A Worked Example: Changing a Nanobody That Faces a Bacterial Toxin

The target is a bacterial toxin, or perhaps one domain of it. The binder is a nanobody, a single antibody domain that makes contact through three loops, CDR1 to CDR3, and part of its framework. Both chains are numbered sequentially from their first residue.

Target sequence: MIVWDEKKNIKLKLERNISFETVSDIILNKQYLDILDNPSRADQNLFVIEVNKYIYAVPFIIDKESNIVLKTIFPSRKLNKKYGGKND

Starting nanobody: QVQLQESGGGLVQAGGSLRLSCAASGSISSIDWIGWYRQAPGKEREQVAGIFSNGGTSYADSVKGRFTISRDNDTVYLQMNSLKPEDTAVYYCAALQFSSTGSGYVENYWGQGTQVTVSS

Every structure and ranking below is a model's prediction, not a laboratory measurement.

The target's site has a greasy center, formed by I27, I35, F47, F60, I62 and I68, ringed by charged and polar residues such as K30, D34, D37 and K64. In the starting design, binder F52 (CDR2) and F98 (CDR3) filled much of that center, and binder D32 (CDR1) formed a salt bridge with target K30. Framework residues Y37, E44, R45 and Q47 held the strand around target I62 to K64. Each mutant was compared with the best design so far, the incumbent, and replaced it only if it ranked better.

1. The first mutant carried two CDR1 changes, D32->Y and W33->M. D32 had paired with target K30, and W33 had packed against target I62. The mutant ranked far worse, so the starting design remained the incumbent. The model could not settle on a placement for it, leaving no new contacts to read. A likely factor is that tyrosine has no negative charge to offer K30, though the two changes were not separated.

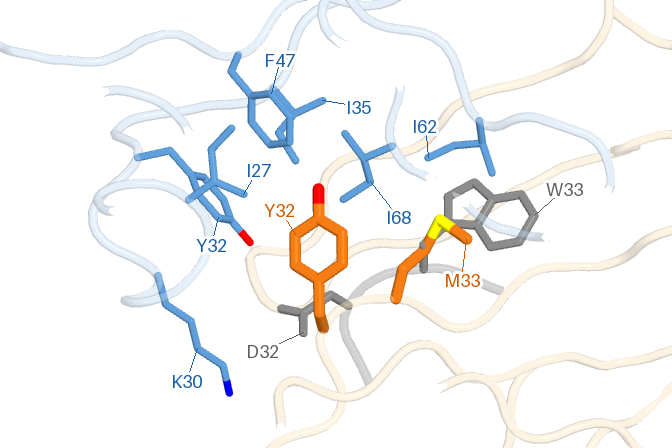
Close-up of D32->Y and W33->M near target K30 and I62, with the old side chains in gray, the new ones in orange and the target's residues in blue. Throughout, dashed lines are the polar contacts of just the one model drawn; only those that persist from model to model count as bonds in the text.

2. The next mutant combined F52->L and T57->S in CDR2 with L96->M and F98->M in CDR3. F52 had packed on target I35, N45, F60 and I62; T57 had hydrogen-bonded through its backbone to target D37 and N45; L96 had lain on I62, S66 and I68, and F98 on I27, Y32 and I68. Predicted affinity dropped sharply, and the incumbent stood. Again no reliable pose emerged. Losing two aromatic rings from a greasy site may have contributed, but four changes came together.

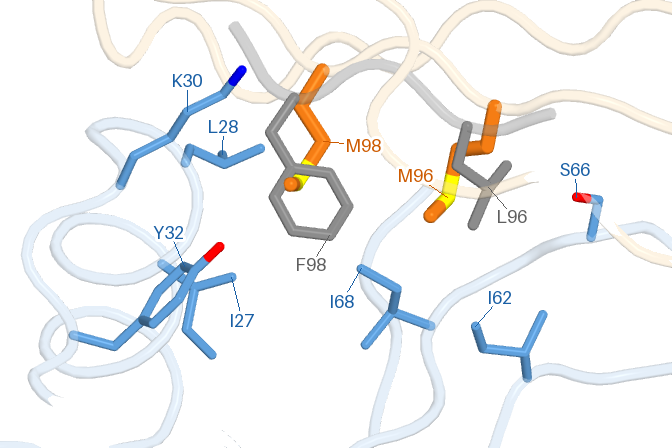
Close-up of L96->M and F98->M in CDR3, near target I27, Y32, I62 and I68.

3. Two CDR3 changes followed, G104->N and E107->D. G104 had only grazed target L28, and E107 had no lasting contact. This mutant was predicted to bind about as tightly as the incumbent, which was kept. N104 now hydrogen-bonded to target S24, paired backbone to backbone with I2 and packed on W4, while D107 still touched nothing steadily. The added contacts brought no predicted gain, and the model does not show why.

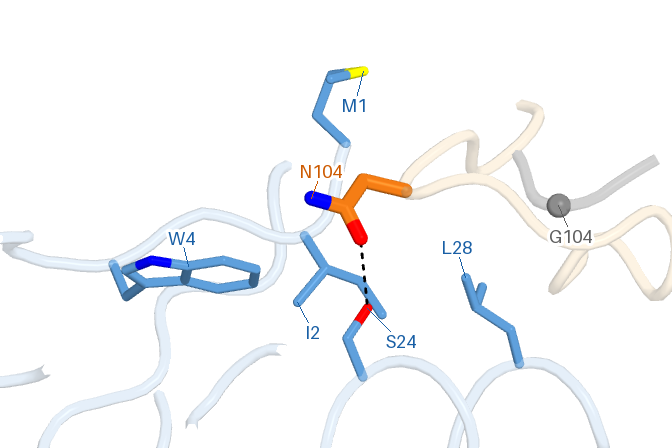
Close-up of G104->N near target I2, W4 and S24, with the old binder laid onto the new pose.

4. Here Y59->L in CDR2 was paired with Y105->F in CDR3. Y59 had brushed target A42 and D43, and Y105 had brushed L28. The ranking hardly moved, and the incumbent stayed. L59 lost its light contact, while F105 packed on target M1. Both old contacts were slight, so little may have been at stake.

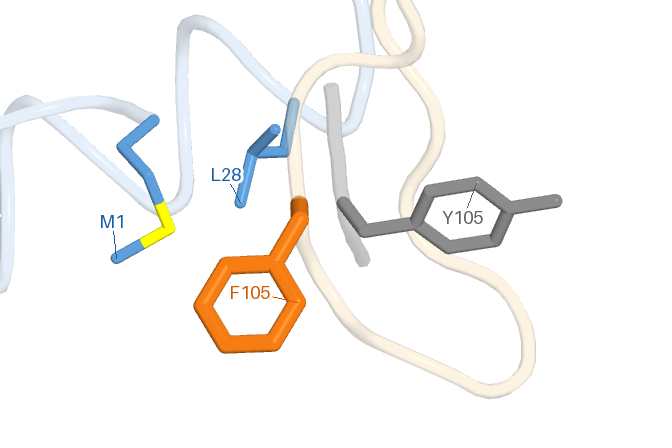
Close-up of Y105->F near target M1 and L28.

5. This mutant joined S30->G in CDR1, Y59->F in CDR2 and F98->L in CDR3. S30 had bonded through its backbone to target K30, Y59 had skimmed A42 and D43, and F98 had packed on I27, Y32 and I68. The prediction placed it level with the incumbent, which was retained. G30 kept its backbone bond, F59 gained a backbone pairing with A42, and L98 rested on I27 and K30. Leucine is still large and greasy, which may be why it was tolerated here.

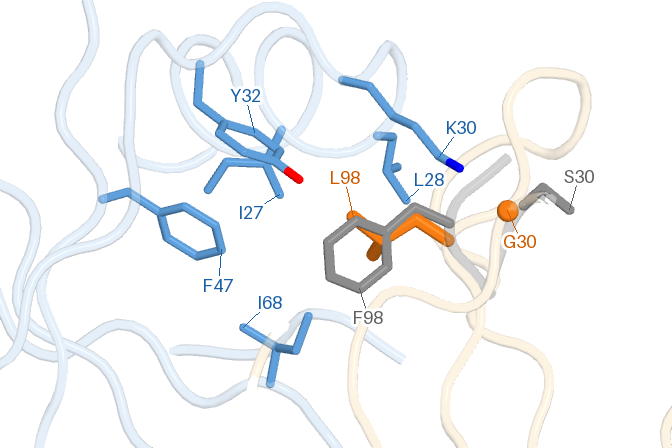
Close-up of S30->G and F98->L near target I27, K30, Y32 and I68.

6. CDR1 changed again, with D32->Q and W33->G, alongside T57->A in CDR2. The old residues had supplied the salt bridge to target K30, the packing on I62 and the backbone bonds to D37 and N45. The modelled interface deteriorated badly, and the incumbent was unchanged. No trustworthy pose was found. Glutamine is polar but uncharged, and glycine has no side chain to cover I62; either loss could matter.

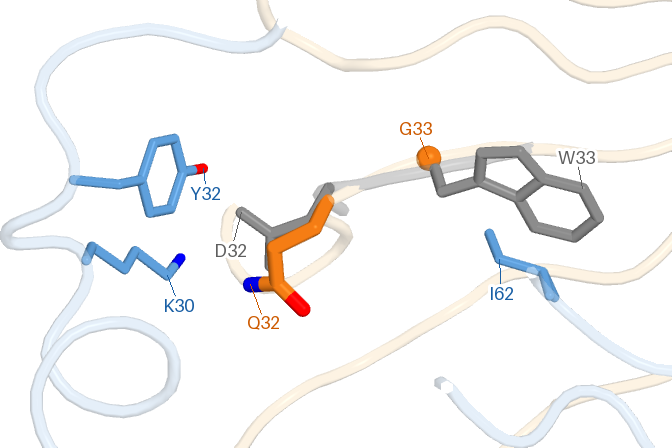
Close-up of D32->Q and W33->G near target K30 and I62, with the mutant laid onto the earlier design's pose.

7. The next set was G56->S in CDR2 with F98->R and S99->T in CDR3. G56 had barely met target D37, S99 had barely met L28, and F98 had packed on I27, Y32 and I68. The mutant came out far behind in the prediction, and the incumbent held. Its placement was too uncertain to interpret. A plausible cause is the positive charge of R98, brought to a greasy patch that also has target K30 nearby.

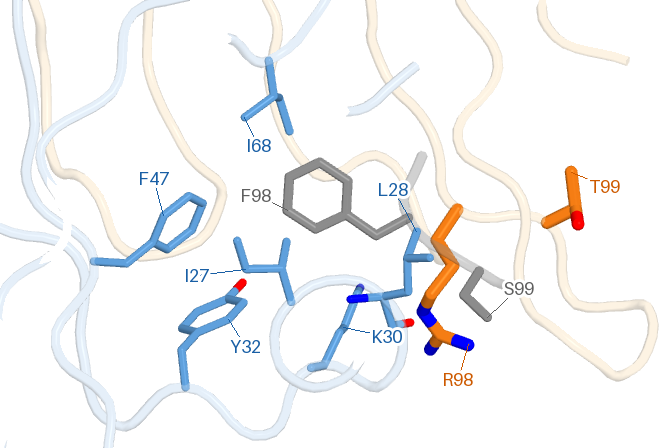
Close-up of F98->R and S99->T near target I27, K30, Y32 and I68.

8. This mutant combined I34->V in CDR1, G56->A in CDR2 and G104->N in CDR3. I34 had no steady contact with the target, G56 only touched D37, and G104 only touched L28. It ranked far better and became the new incumbent, with all three changes carried forward. A56 packed on target I35 and L36, N104 hydrogen-bonded to S24, and the unchanged S58 settled on D43. Since G104->N had earlier made no difference beside E107->D, the small greasy A56 may have helped, but no mutant tested it alone.

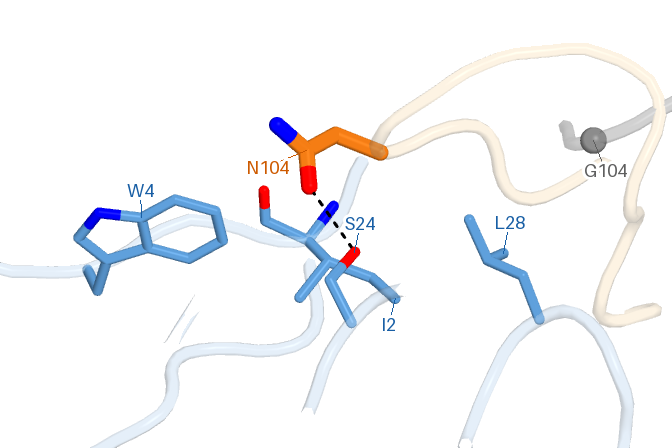
Close-up of G104->N near target I2, W4, S24 and L28, with the old binder laid onto the new pose.

9. Two CDR3 changes were then added, S100->P and E107->D. S100 had lightly touched target L28 and N29, and E107 had touched nothing steadily. The modelled interface improved, and both changes were kept in a new incumbent. P100 and D107 made much the same contacts as their predecessors, but L96 now reached I68, and F98 reached L28 and K30. Proline is stiffer than serine, so it may have steadied the loop.

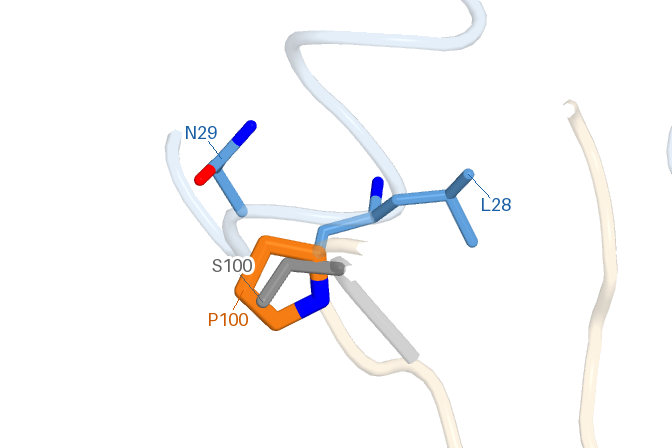
Close-up of S100->P near target L28 and N29.

10. Four changes came next: N54->D in CDR2 and F98->M, P100->R and Y105->S in CDR3. N54 had hydrogen-bonded to target D34 and the backbone of I35. F98 had packed broadly, from I27 to I68; P100 had grazed L28 and N29; Y105 had packed on M1. Affinity was expected to fall steeply, and the incumbent survived. R100 bonded to N29, but M98 kept only I27 and I68, S105 left M1, and D54 sat close to D34. That meeting of two negative charges is a likely part of the cost.

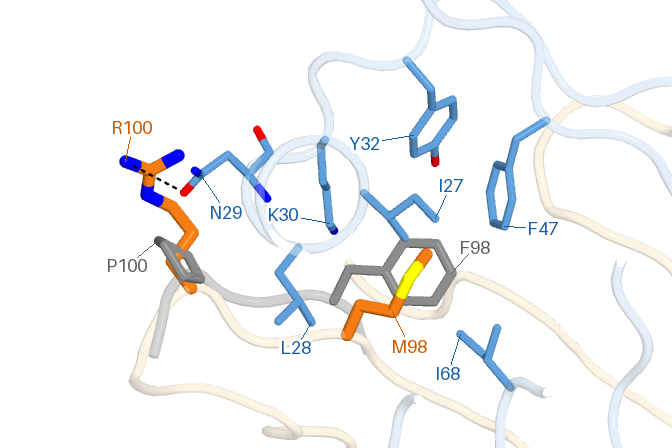
Close-up of F98->M and P100->R near target I27, N29, Y32 and I68.

11. This mutant carried D32->G and W33->R in CDR1, and T57->P and Y59->F in CDR2. D32 had paired with target K30, W33 had packed on I62, and T57 and Y59 had bonded through their backbones, T57 to D37 and N45, Y59 to A42. It ranked far worse, leaving the incumbent in place. R33 still lay on I62, but G32 lost K30, and P57 and F59 were reduced to faint touches. The missing salt bridge and backbone bonds probably contributed together.

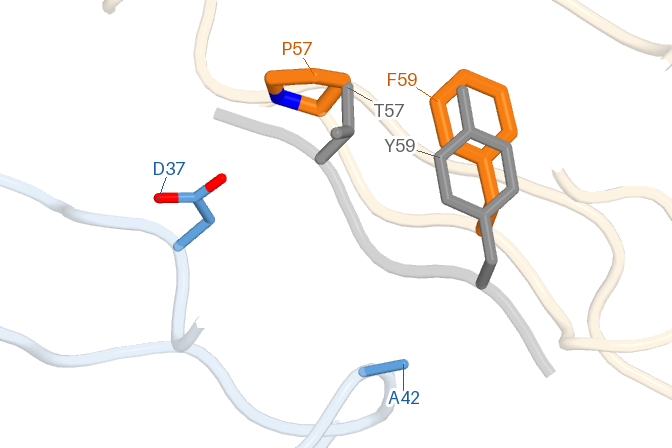
Close-up of T57->P and Y59->F near target D37 and A42.

12. Here A56->I, T57->A and Y59->L in CDR2 joined N104->W in CDR3. A56 had packed on target I35 and L36, T57 and Y59 had made their backbone bonds, and N104 had bonded to S24 and I2 while packing on I2 and W4. The mutant was predicted to bind more weakly, so the incumbent continued. W104 spread over W4, E21, S24 and D25 but lost the side-chain bond to S24. I56 merely skimmed the surface, and the backbone bonds of 57 and 59 vanished. Isoleucine may be too bulky where alanine fitted.

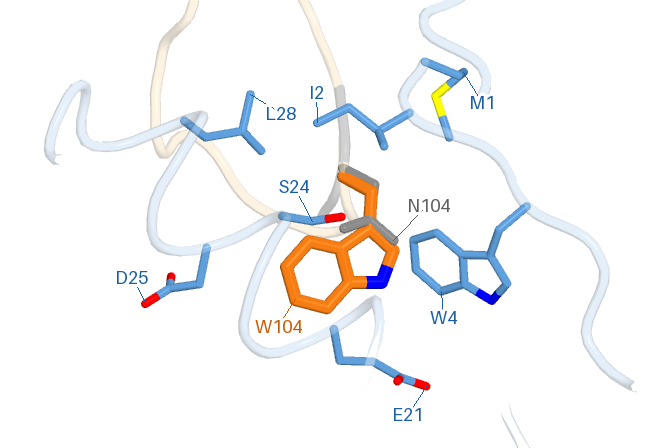
Close-up of N104->W near target I2, W4, E21, S24 and D25.

13. The changes were I28->L and S30->G in CDR1, and S99->T and S103->P in CDR3. I28 had no steady contact, while S30, S99 and S103 only brushed target K30, L28 and M1 respectively. This mutant ranked better and became the incumbent with all four changes. The new residues touched the target much as the old ones had, and F98 even lost its packing on L28. The contacts therefore do not explain the gain.

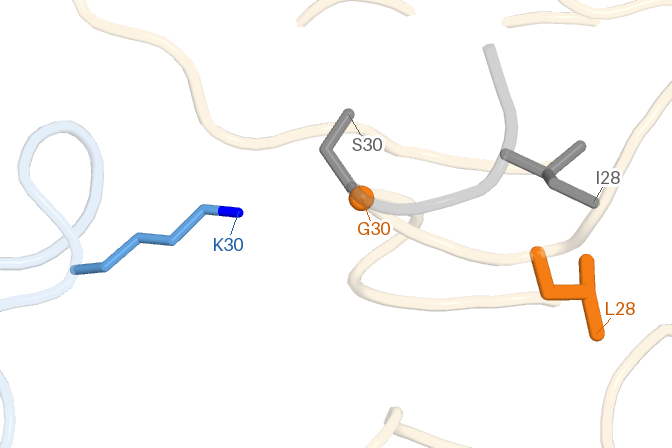
Close-up of I28->L and S30->G near target K30.

14. W33->R in CDR1 was combined with F52->W, N54->Y and Y59->F in CDR2. W33 had packed on target I62, F52 on I35, N45, F60 and I62; N54 had bonded to D34 and the backbone of I35, and Y59 had paired with A42. The mutant came out behind, and the incumbent remained. W52 kept most of its packing and bonded to N45, and F59 kept its pairing. Y54, however, packed on Y32, D34 and I35 without the old hydrogen bonds, whose loss may have weighed against it.

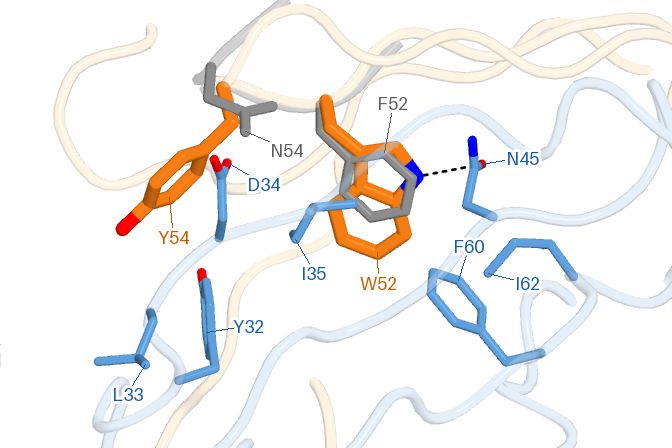
Close-up of F52->W and N54->Y near target D34, I35, N45, F60 and I62.

15. This mutant brought W33->V in CDR1, T57->A in CDR2, and F98->I and Y105->K in CDR3. The old residues had covered target I62, bonded to D37 and N45, packed across I27, K30, Y32, F47 and I68, and packed on M1. Predicted binding weakened greatly, and the incumbent was kept. The model again gave no dependable pose. Two aromatic residues had given way to smaller aliphatic ones, a possible cause among four changes.

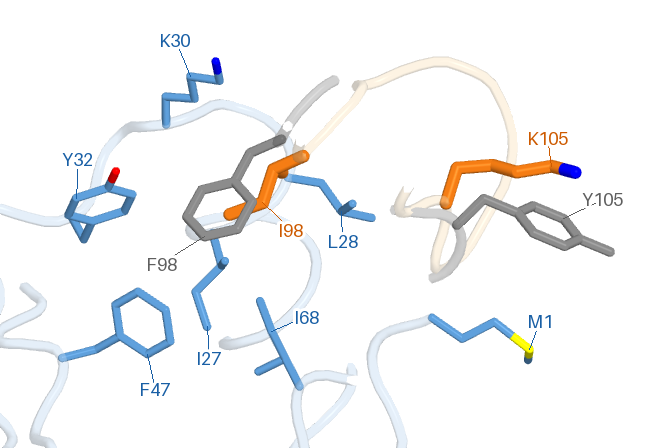
Close-up of F98->I and Y105->K near target M1, I27, Y32, F47 and I68.

16. Finally, G30->N and D32->E in CDR1 were tried with T57->Y in CDR2. G30 had just touched target K30, D32 had paired with it, and T57 had bonded through its backbone to D37 and N45. The mutant ranked worse, and the incumbent stayed. E32 preserved the salt bridge, and Y57 kept the backbone bonds while packing on D37; only N30 lost its slight contact. These contacts do not account for the decline.

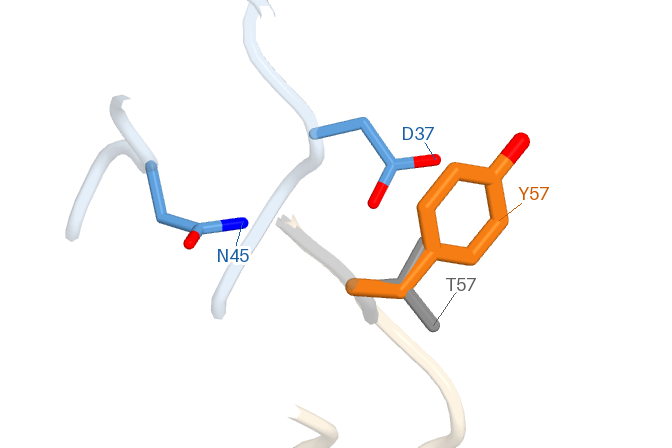
Close-up of T57->Y near target D37 and N45.

The overall best was therefore the thirteenth mutant, which combined the changes from mutants 8, 9 and 13 and ranked far better than the starting design.

Final nanobody: QVQLQESGGGLVQAGGSLRLSCAASGSLSGIDWVGWYRQAPGKEREQVAGIFSNGATSYADSVKGRFTISRDNDTVYLQMNSLKPEDTAVYYCAALQFTPTGPNYVDNYWGQGTQVTVSS

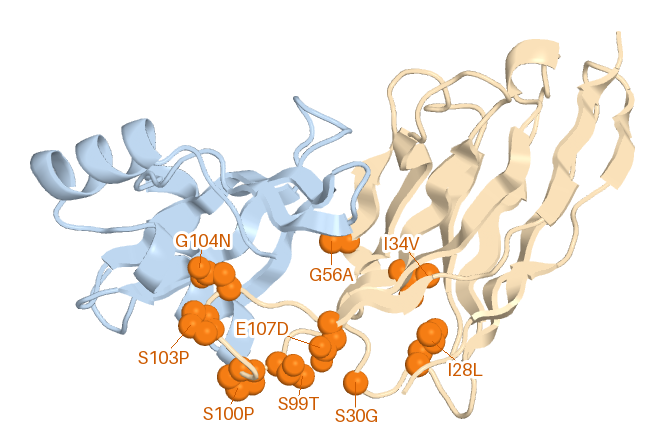
The whole final complex, with the target in pale blue, the binder in pale orange and the side chains that differ from the start as orange spheres.

What does this target want from a binder? The predictions favor a greasy, largely aromatic core. Binder F52 covers target I35, F60 and I62, W33 and L96 add to the cover over I62, and F98 spans I27 to I68. Leucine at 98 held level once, while methionine, isoleucine and arginine appeared only in mutants that ranked far worse, always with other changes.

Around that core, the predictions favor a negative charge at binder position 32 to meet target K30. Aspartate is the safest choice: every mutant that removed the charge fell far behind, and even glutamate came in a mutant that ranked worse. At 54, asparagine suits target D34 and the backbone of I35, whereas aspartate risks repulsion. T57 is best left alone, since every mutant that changed it ranked lower, though never by that change alone. Y59 looks more forgiving, because phenylalanine and leucine each appeared once without a predicted loss.

At the edges, small alanine at 56 and polar asparagine at 104 belong to the best design, as does proline at 100, but none was proved responsible for a gain. What to avoid is clearer: uncharged residues at 32, a positive charge at 98, a negative one at 54, and several core changes at once.